# Fitting an antibody to a Bacillaceae group-specific protein

An arginine stands in a loop of our target, a group-specific protein from Bacillaceae, where two aspartates of the starting antibody meet its positive charge. The same site includes aromatic side chains, methionines and several acids.

Target sequence: MFDPTAFENMKVVLEGALYDRDLEGEISILDRNDLINLAKLSRHYEITFSNRNGNGVSCTFILKAALENLAAELHPNIKNEALAGAKVLVVFKLEHENNQELHQRINELLIDIWGSERTFTQKISYNPLEDCSTITKEIFLDFNRLVLEDQIDDLLMMLDYIVDSLQKINTL

Starting antibody Fv: VH: QITLKESGPTLVKPTQTLTLTCTVSGFSLKHDLVNWIRQPPGKALEWLGVIDHDGDTEYNAAFMSRLTITKDNSKNQVVLTMNNMDPVDTATYYCARRTAIQIIPEDFYWGQGTLVTVSS VL: DIQMTQSPSSLSASVGDRVTITCKASQDIDDFLAWYQQKPGKAPKLLIYDASNRKTGVPDRFSGSGYGTDFTFTISSLQPEDIATYFCQQLYSTRVTFGQGTKLEIK

This is the structural model for those sequences.
């Protein structure tokens, strides 16, 4: 029998842990979105935070569930336990000068924290009609697998890696 | 790039204490786990123990009475100490890194190993 | 601890043959299983993680499947350089355990 609330339980545990760290003064929560895409019948939860006094870099922790994942939670007569979960995406966002050395240093720093088998995708953006000396960077870490409810501890462990990442990026 | 390098004596006499040092780079001992594993010649791999990000340890029950794993995060070193060595402990000893995040499973990254021979 | 039972213990096959090796876990380990290749005097080399995912740079002829307790590793067309010992490893527990190995020989 599937637990039809697996996504909700993961969301609540992640959210609770982040709010606890906010109350303790480790991080500041900046934004939160809980979205349903009616065209795809998919769900997207995200929460954005920064280290306390670490202005300039933020992290968005994303949980996604597609129709097949949500349907697996709702079909008690079908054994769909391996599908009843969420995908995790972690996105760091900052602004800095467009400098190839900084792009490389950020990549190396994240490899030191997360390991050399993690590939971080960096995406930069700017408005070409304005001063382009400062760019906006988004850094994507996609785990490319489902996280099941019994793997919730991994979500909590990731927060320690993320807090360290935010601190080290901010000191560049 | 992740590297792990085992160093220490290659020959130990029976009853002596073996001390091996694993020197790491390319990852953080503050976050990741380091395992010690050995392989007697021609035999299967044997897990010895692990030290986690907090410095807490787990040991294989068969060895726990004579096995200690410690680390120094500032020196990037993990140390295996094994008391009362016996010729049956002759093996290649490996240290290996594992992420603390279980859903990232491909990162059991091995050192090159060091052969330790125990004989009189 | 979780026991990993690997079979066969040795295997001899011709170049071009399909080779199959199995591992059985003493309890449900989901897909937390890896397959390694080990050549004499070398550390194990990871081929397959999460039971079925090929590590970057590993040739397409290597594959894995399974979930729960029963796992299969396949070489679709054996090559001369594939002479090695192959192991499974469970990563479900922090107390990792290994299959006893399969020694693969050509001919």
């Amino acid at each position: 029998m599937f637990d039809p609330t697996a996504f909700e339980n993961m969301k609540v545990v992640l959210e609770g842990a982040l709010y606890d760290r906010d109350l303790e003064g480790e991080i500041s929560i900046l934004d939160r979105n809980d979205l349903i895409n009616l065209a795809k019948l998919s769900r997207h939860y995200e929460i954005t935070f920064s280290n306390r006094n670490g202005n300039g870099v933020s992290c968005t922790f994303i949980l996604k569930a597609a129709l097949e994942n949500l349907a697996a939670e709702l079909h008690p007569n079908i054994k769909n336990e391996a599908l009843a979960g969420a995908k995790v995406l972690v996105v760091f966002k900052l602004e800095h000068e467009n400098n190839q050395e900084l792009h490389q240093r950020i990549n190396e720093l994240l490899i030191d924290i997360w390991g050399s088998e993690r590939t971080f995708t960096q995406k930069i953006s700017y408005n070409p009609l304005e001063d382009c000396s400062t760019i906006t960077k988004e850094i994507f870490l996609d785990f490319n697998r489902l996280v099941l409810e019994d793997q919730i501890d991994d979500l909590l462990m990731m927060l320690d890696y993320i807090v360290d990442s935010l601190q080290k990026i901010n000191t560049l | 790039q992740i590297t792990l390098k085992e160093s220490g004596p290659t020959l130990v006499k029976p009853t002596q204490t073996l001390t091996l040092t694993c020197t790491v780079s390319g990852f953080s001992l503050k976050h990741d786990l380091v395992n010690w594993i050995r392989q007697p010649p021609g035999k299967a791999l044997e897990w010895l123990g692990v030290i986690d990000h907090d410095g807490d340890t787990e040991y294989n029950a068969a060895f726990m009475s004579r096995l200690t794993i410690t680390k120094d995060n500032s020196k990037n070193q993990v140390v295996l100490t094994m008391n009362n060595m016996d010729p049956v402990d002759t093996a290649t000893y490996y240290c290996a890194r594992r992420t603390a995040i279980q859903i990232i499973p491909e990162d059991f990254y091995w050192g090159q190993g060091t052969l330790v021979t125990v004989s009189s | 601890d979780i026991q990993m039972t690997q079979s066969p213990s040795s295997l001899s096959a011709s170049v071009g043959d399909r080779v199959t090796i199995t591992c059985k876990a003493s309890q449900d380990i989901d897909d937390f299983l890896a397959w390694y290749q080990q050549k004499p005097g070398k550390a194990p080399k990871l081929l397959i993680y999460d039971a079925s995912n090929r590590k970057t740079g590993v040739p397409d002829r290597f594959s894995g499947s399974g979930y729960g307790t029963d796992f299969t590793f396949t070489i679709s067309s054996l090559q001369p350089e594939d002479i090695a010992t192959y192991f499974c490893q469970q990563l479900y527990s922090t107390r990792v355990t290994f299959g006893q190995g399969t020694k693969l020989e050509i001919k």

Every structure and binding outcome here is computed rather than measured. Numbering runs sequentially along each chain, with no antibody scheme. Antibody residues are marked heavy or light, and all others are the target's. Each trial is compared with the parent, the best design so far.

## CDR-H3 and the CDR1 loops

How does heavy I103W affect the predicted favourability of binding? It is about the same. The isoleucine lies against Phe143, Val147, Met158 and their neighbours. Tryptophan keeps that packing and adds Val88 and Leu146, while its backbone hydrogen bond moves from Asp154 to Arg145. There appears to be room for bulk but little reward, so isoleucine stays.

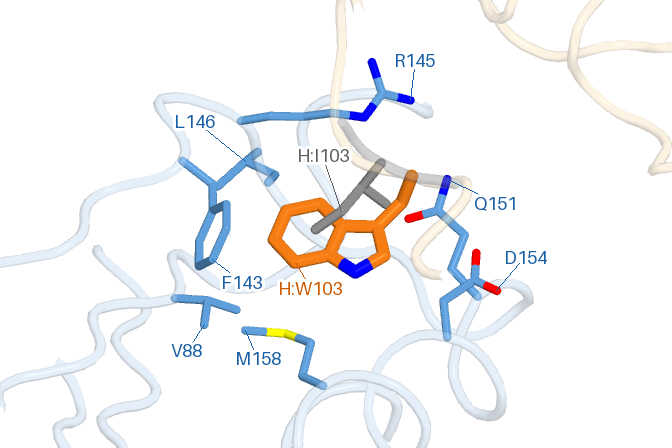
Heavy I103W, with the old side chain gray, the new one orange, and target residues including Val88, Phe143 and Met158 blue. In every panel, a dashed line is a polar contact in that particular model; the discussion ignores those that don't recur across predictions.

What happens to predicted affinity with heavy D32V, Q102K and E106D plus light F32Y? It falls. Heavy Val32 cannot make the aspartate's hydrogen bond to Tyr161, and the shorter heavy Asp106 loses both Glu117 and a salt bridge to Arg118. Heavy Lys102 keeps the backbone bond to Asp154, while light Tyr32 trades packing for a hydrogen bond to Gln151. The lost polar contacts may be responsible, though no substitution is tested alone.

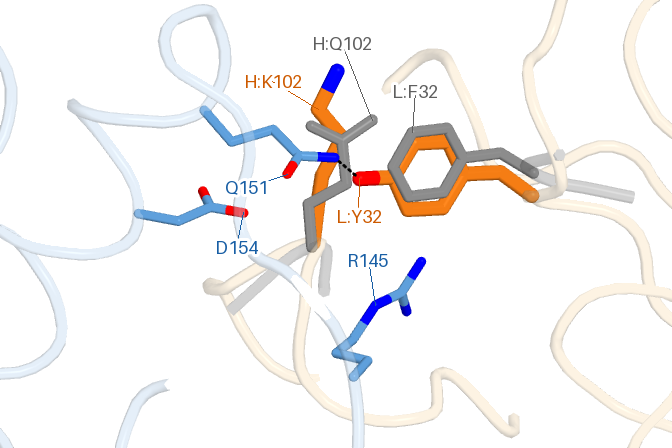
Light F32Y and heavy Q102K, with Arg145, Gln151 and Asp154.

Is the effect of heavy D32W and I104W plus light D30Y and F32Y on computed affinity positive, negative or null? Positive. Heavy Trp32 gives up Tyr161 to lie against Trp114 and Gly115 and bond to the Asp112 backbone. Where heavy Ile104 touches Arg118 and Phe143, tryptophan reaches Trp114, Phe120, Leu141 and Phe143 and bonds to the Trp114 backbone. An indole suits such places because it offers both a broad nonpolar face and a hydrogen-bond donor.

Light Tyr30 removes a negative charge near Asp150 and rests on Leu148, and light Tyr32 adds a hydrogen bond to Gln151. The gain belongs to the group, and all four substitutions enter the new parent.

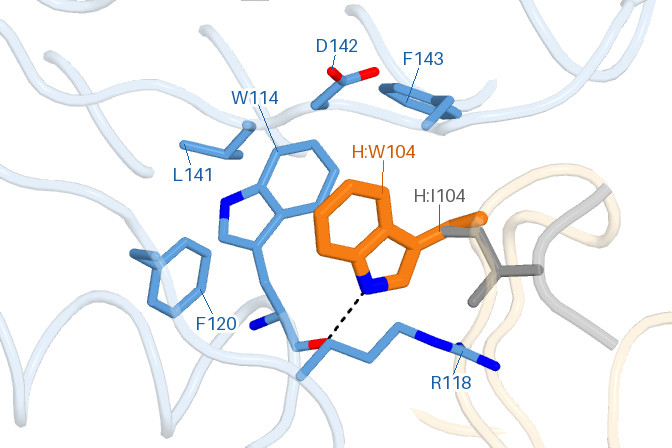
Heavy I104W, with Trp114, Phe120, Leu141 and Phe143.

How would you characterise the outcome of heavy E106Q? Predicted binding is impaired. Despite lying near the like-charged Glu117, the glutamate touches Gly115 and bonds to the backbones of Ser116 and Glu117. Glutamine only grazes Arg145, which suggests that the carboxylate holds this part of the loop in place.

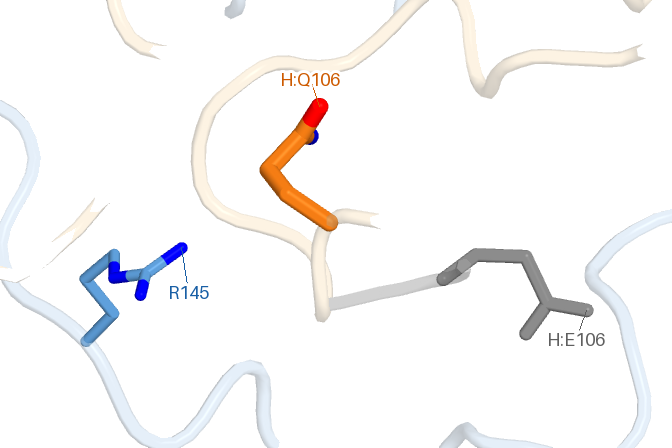
Heavy E106Q near Arg145, with the old binder laid onto the new pose.

Does heavy I103E compromise modelled binding relative to the parent? Yes, severely. Isoleucine sits among Phe143, Val147 and Leu155, beside Asp154. The variant cannot be placed reliably, so its contacts are unknown. Since the larger tryptophan is tolerated, the likely problem is burying a negative charge next to another acid.

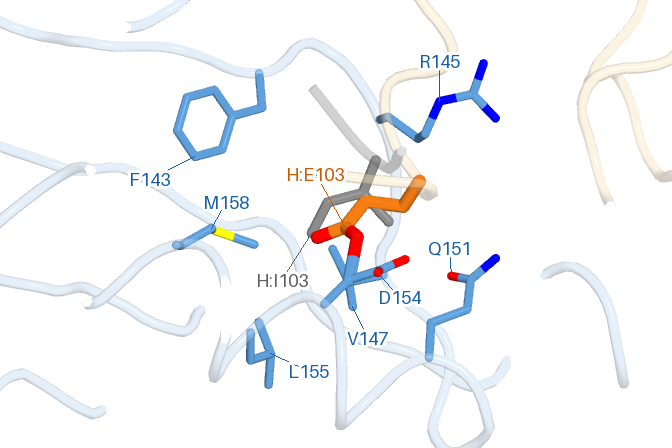
Heavy I103E, with Phe143, Val147, Asp154 and Leu155.

## Around Arg118 and Arg145

How does the computed favourability of binding respond to heavy W104Y and P105S with light D31Y and Y49R? It goes down. Heavy Tyr104 keeps Phe143 and picks up Arg118 but loses Trp114, Phe120 and Leu141. Heavy Ser105 and light Arg49 both give up packing against Arg118. Light Tyr31 still touches Arg145 but cannot form the salt bridge. Any of these losses could contribute.

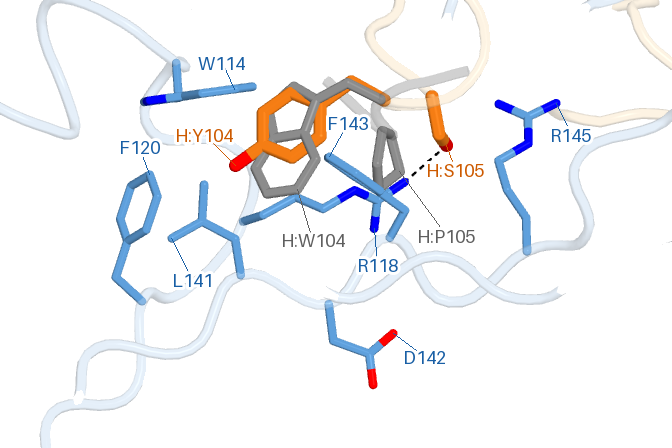
Heavy W104Y and P105S, with Trp114, Arg118, Phe143 and Arg145.

What change in predicted affinity follows the reversion light Y32F? It falls. The ring still meets Arg145 and Gln151, but the hydrogen bond to Gln151 disappears with the hydroxyl. This isolates one member of the earlier group: tyrosine is preferred in this parent, probably for that bond.

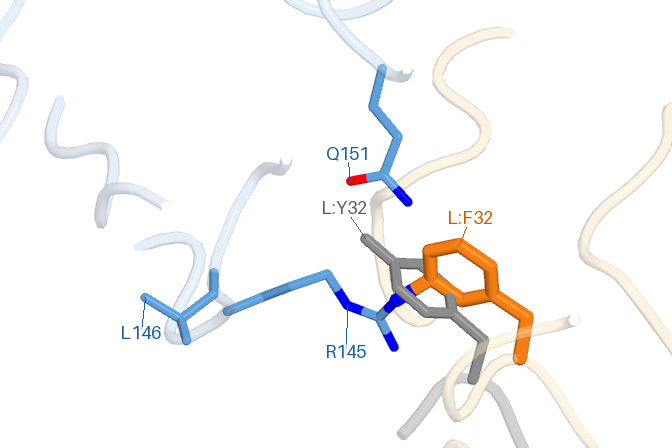
Light Y32F, with Arg145, Leu146 and Gln151.

## The Tyr161 helix and the heavy-chain loops

Is the expected effect of heavy H31Y on affinity positive, negative or null? Positive. Histidine already engages Tyr161 and hydrogen-bonds to Asp164. Tyrosine preserves these contacts, adds packing against Ile113 and Asp164, and bonds to Lys168. Its longer reach seems to outweigh heavy Glu106 letting go of Glu117, and the substitution is carried forward.

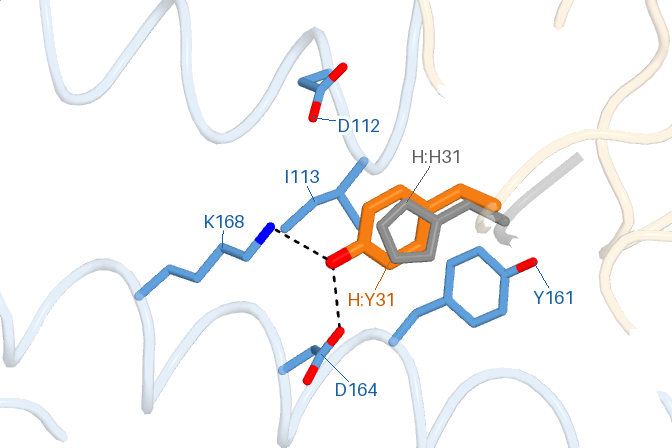
Heavy H31Y, with Ile113, Tyr161, Asp164 and Lys168.

What binding outcome is predicted for heavy T99A? Impaired binding. Neither residue has a steady contact with the target, so direct interactions do not explain it. Heavy Ile103 loses Leu155 and heavy Trp104 loses its bond to Trp114, hinting that threonine supports the shape of CDR-H3.

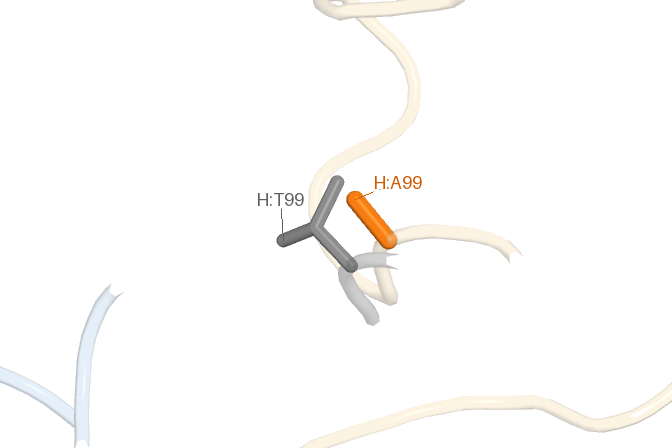
Heavy T99A, with no target residue close enough to draw.

Do heavy H53N, Q102D, W104L and P105S together compromise predicted binding? Yes, they do. Heavy position 53 is peripheral with either residue, but heavy Asp102 brings a like charge near Asp154. Heavy Leu104 loses Trp114, Thr119 and Leu141, and heavy Ser105 lacks the proline's backbone bond to Arg118 and contact with Phe143. Repulsion and reduced packing are both plausible causes.

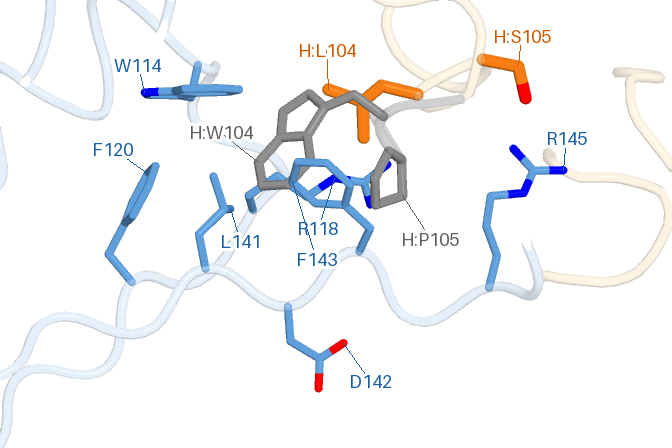
Heavy W104L and P105S, with Trp114, Arg118, Leu141 and Phe143.

How is the modelled favourability of binding affected by heavy D54K in CDR-H2? It goes down. The aspartate has no lasting target partner, whereas lysine forms a salt bridge with Asp160. Meanwhile CDR-H3 rearranges its contacts, gaining bonds to Asp154 but losing Leu155 and the bond to Trp114. The new ion pair apparently does not cover the costs elsewhere.

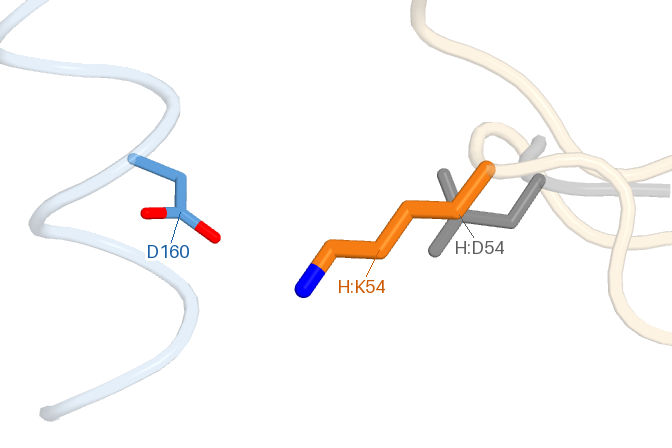
Heavy D54K, with Asp160.

## Around Gln151 and Asp154

Which way does predicted affinity move with heavy Q102G? It falls. Glutamine only brushes Arg145 and Asp154, and glycine only Asp154, so little direct contact is at stake. Glycine's flexibility may loosen the loop, since heavy Ile103 loses Leu155 and heavy Trp104 loses Leu141 and its bond to Trp114.

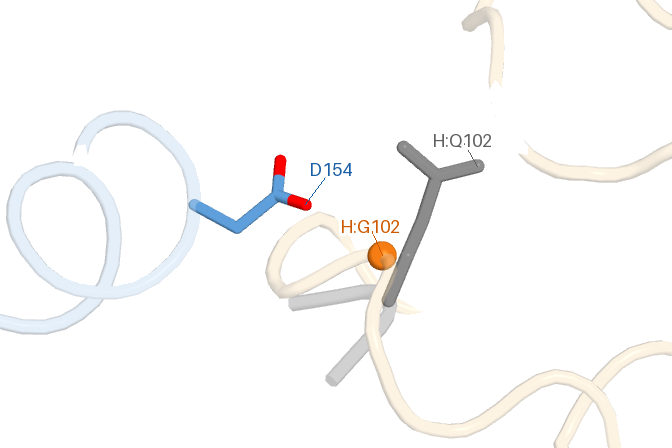
Heavy Q102G, with Asp154.

Is the effect of light Y32W on computed affinity positive, negative or null? Strongly negative. Tryptophan lies against Arg145 and Gln151 without the tyrosine's hydrogen bond, and heavy Ile103 loses Gln151 and Leu155. Phenylalanine also lacks that bond yet costs less, so the larger ring may additionally disturb nearby packing.

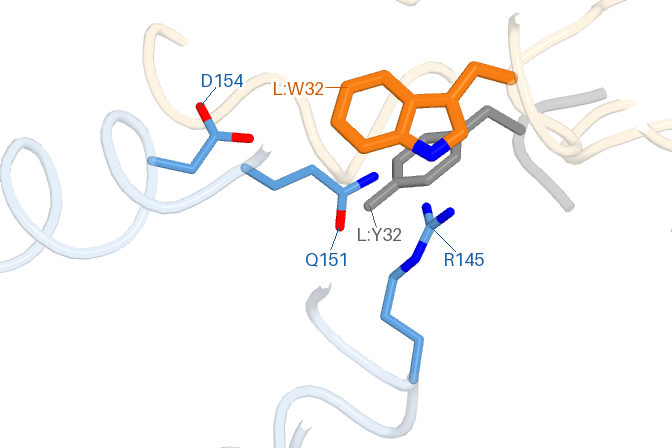
Light Y32W, with Arg145, Gln151 and Asp154.

How would you characterise binding after heavy I101F, Q102R, I103H and P105Q? It is predicted to be roughly unchanged. Heavy Phe101 adds Asp154 and Met157 to the isoleucine's contacts, and heavy Arg102 bonds to the Asp150 backbone. Heavy His103 exchanges Phe143 and Leu155 for hydrogen bonds to Asp154, while heavy Gln105 loses hold of the target. Gains and losses seem to cancel, and the parent stays.

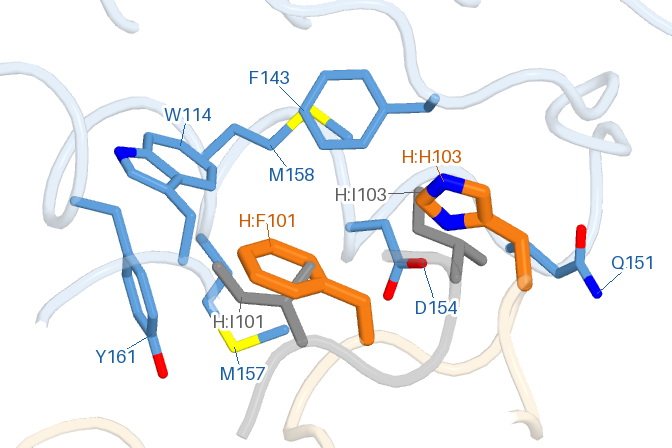
Heavy I103H and I101F, with Trp114, Asp154, Met157 and Tyr161.

## The whole interface

The best design carries heavy H31Y, D32W and I104W with light D30Y and F32Y. Its predicted binding is far better than that of the starting antibody, and its interface is modelled with moderate confidence.

Final sequence: VH: QITLKESGPTLVKPTQTLTLTCTVSGFSLKYWLVNWIRQPPGKALEWLGVIDHDGDTEYNAAFMSRLTITKDNSKNQVVLTMNNMDPVDTATYYCARRTAIQIWPEDFYWGQGTLVTVSS VL: DIQMTQSPSSLSASVGDRVTITCKASQDIYDYLAWYQQKPGKAPKLLIYDASNRKTGVPDRFSGSGYGTDFTFTISSLQPEDIATYFCQQLYSTRVTFGQGTKLEIK

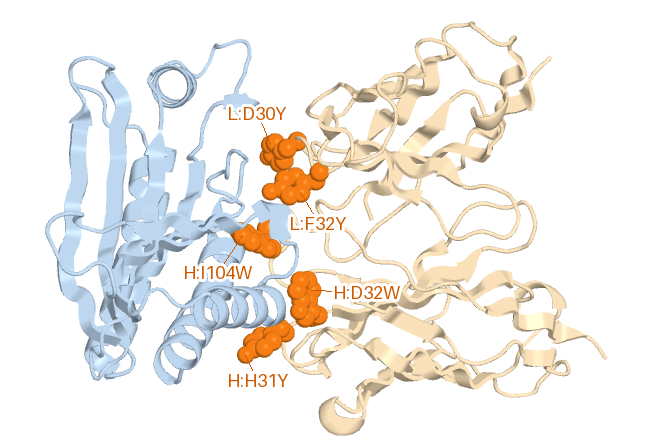
The final complex, with the target pale blue, the binder pale orange and side chains that differ from the start as orange spheres.

What, then, does this target want? The predictions favour a hydrophobic CDR-H3, with heavy Ile101 against Trp114, Met158 and Tyr161, heavy Ile103 against Phe143 and Val147, and heavy Trp104 spanning Trp114 and Leu141. They also favour aromatics that can hydrogen-bond. Tyrosines at heavy 31 and light 32 have individual support, whereas heavy Trp32, heavy Trp104 and light Tyr30 are supported only in combination. The best design keeps light Asp31 and Asp50 paired with Arg145, and heavy Asp107 with Arg118.

The same predictions argue against an acid at heavy 103, glycine at heavy 102, lysine at heavy 54, and phenylalanine or tryptophan at light 32. They favour keeping heavy Glu106 against the target's backbone, and keeping heavy Thr99 even though it has no steady partner on the target.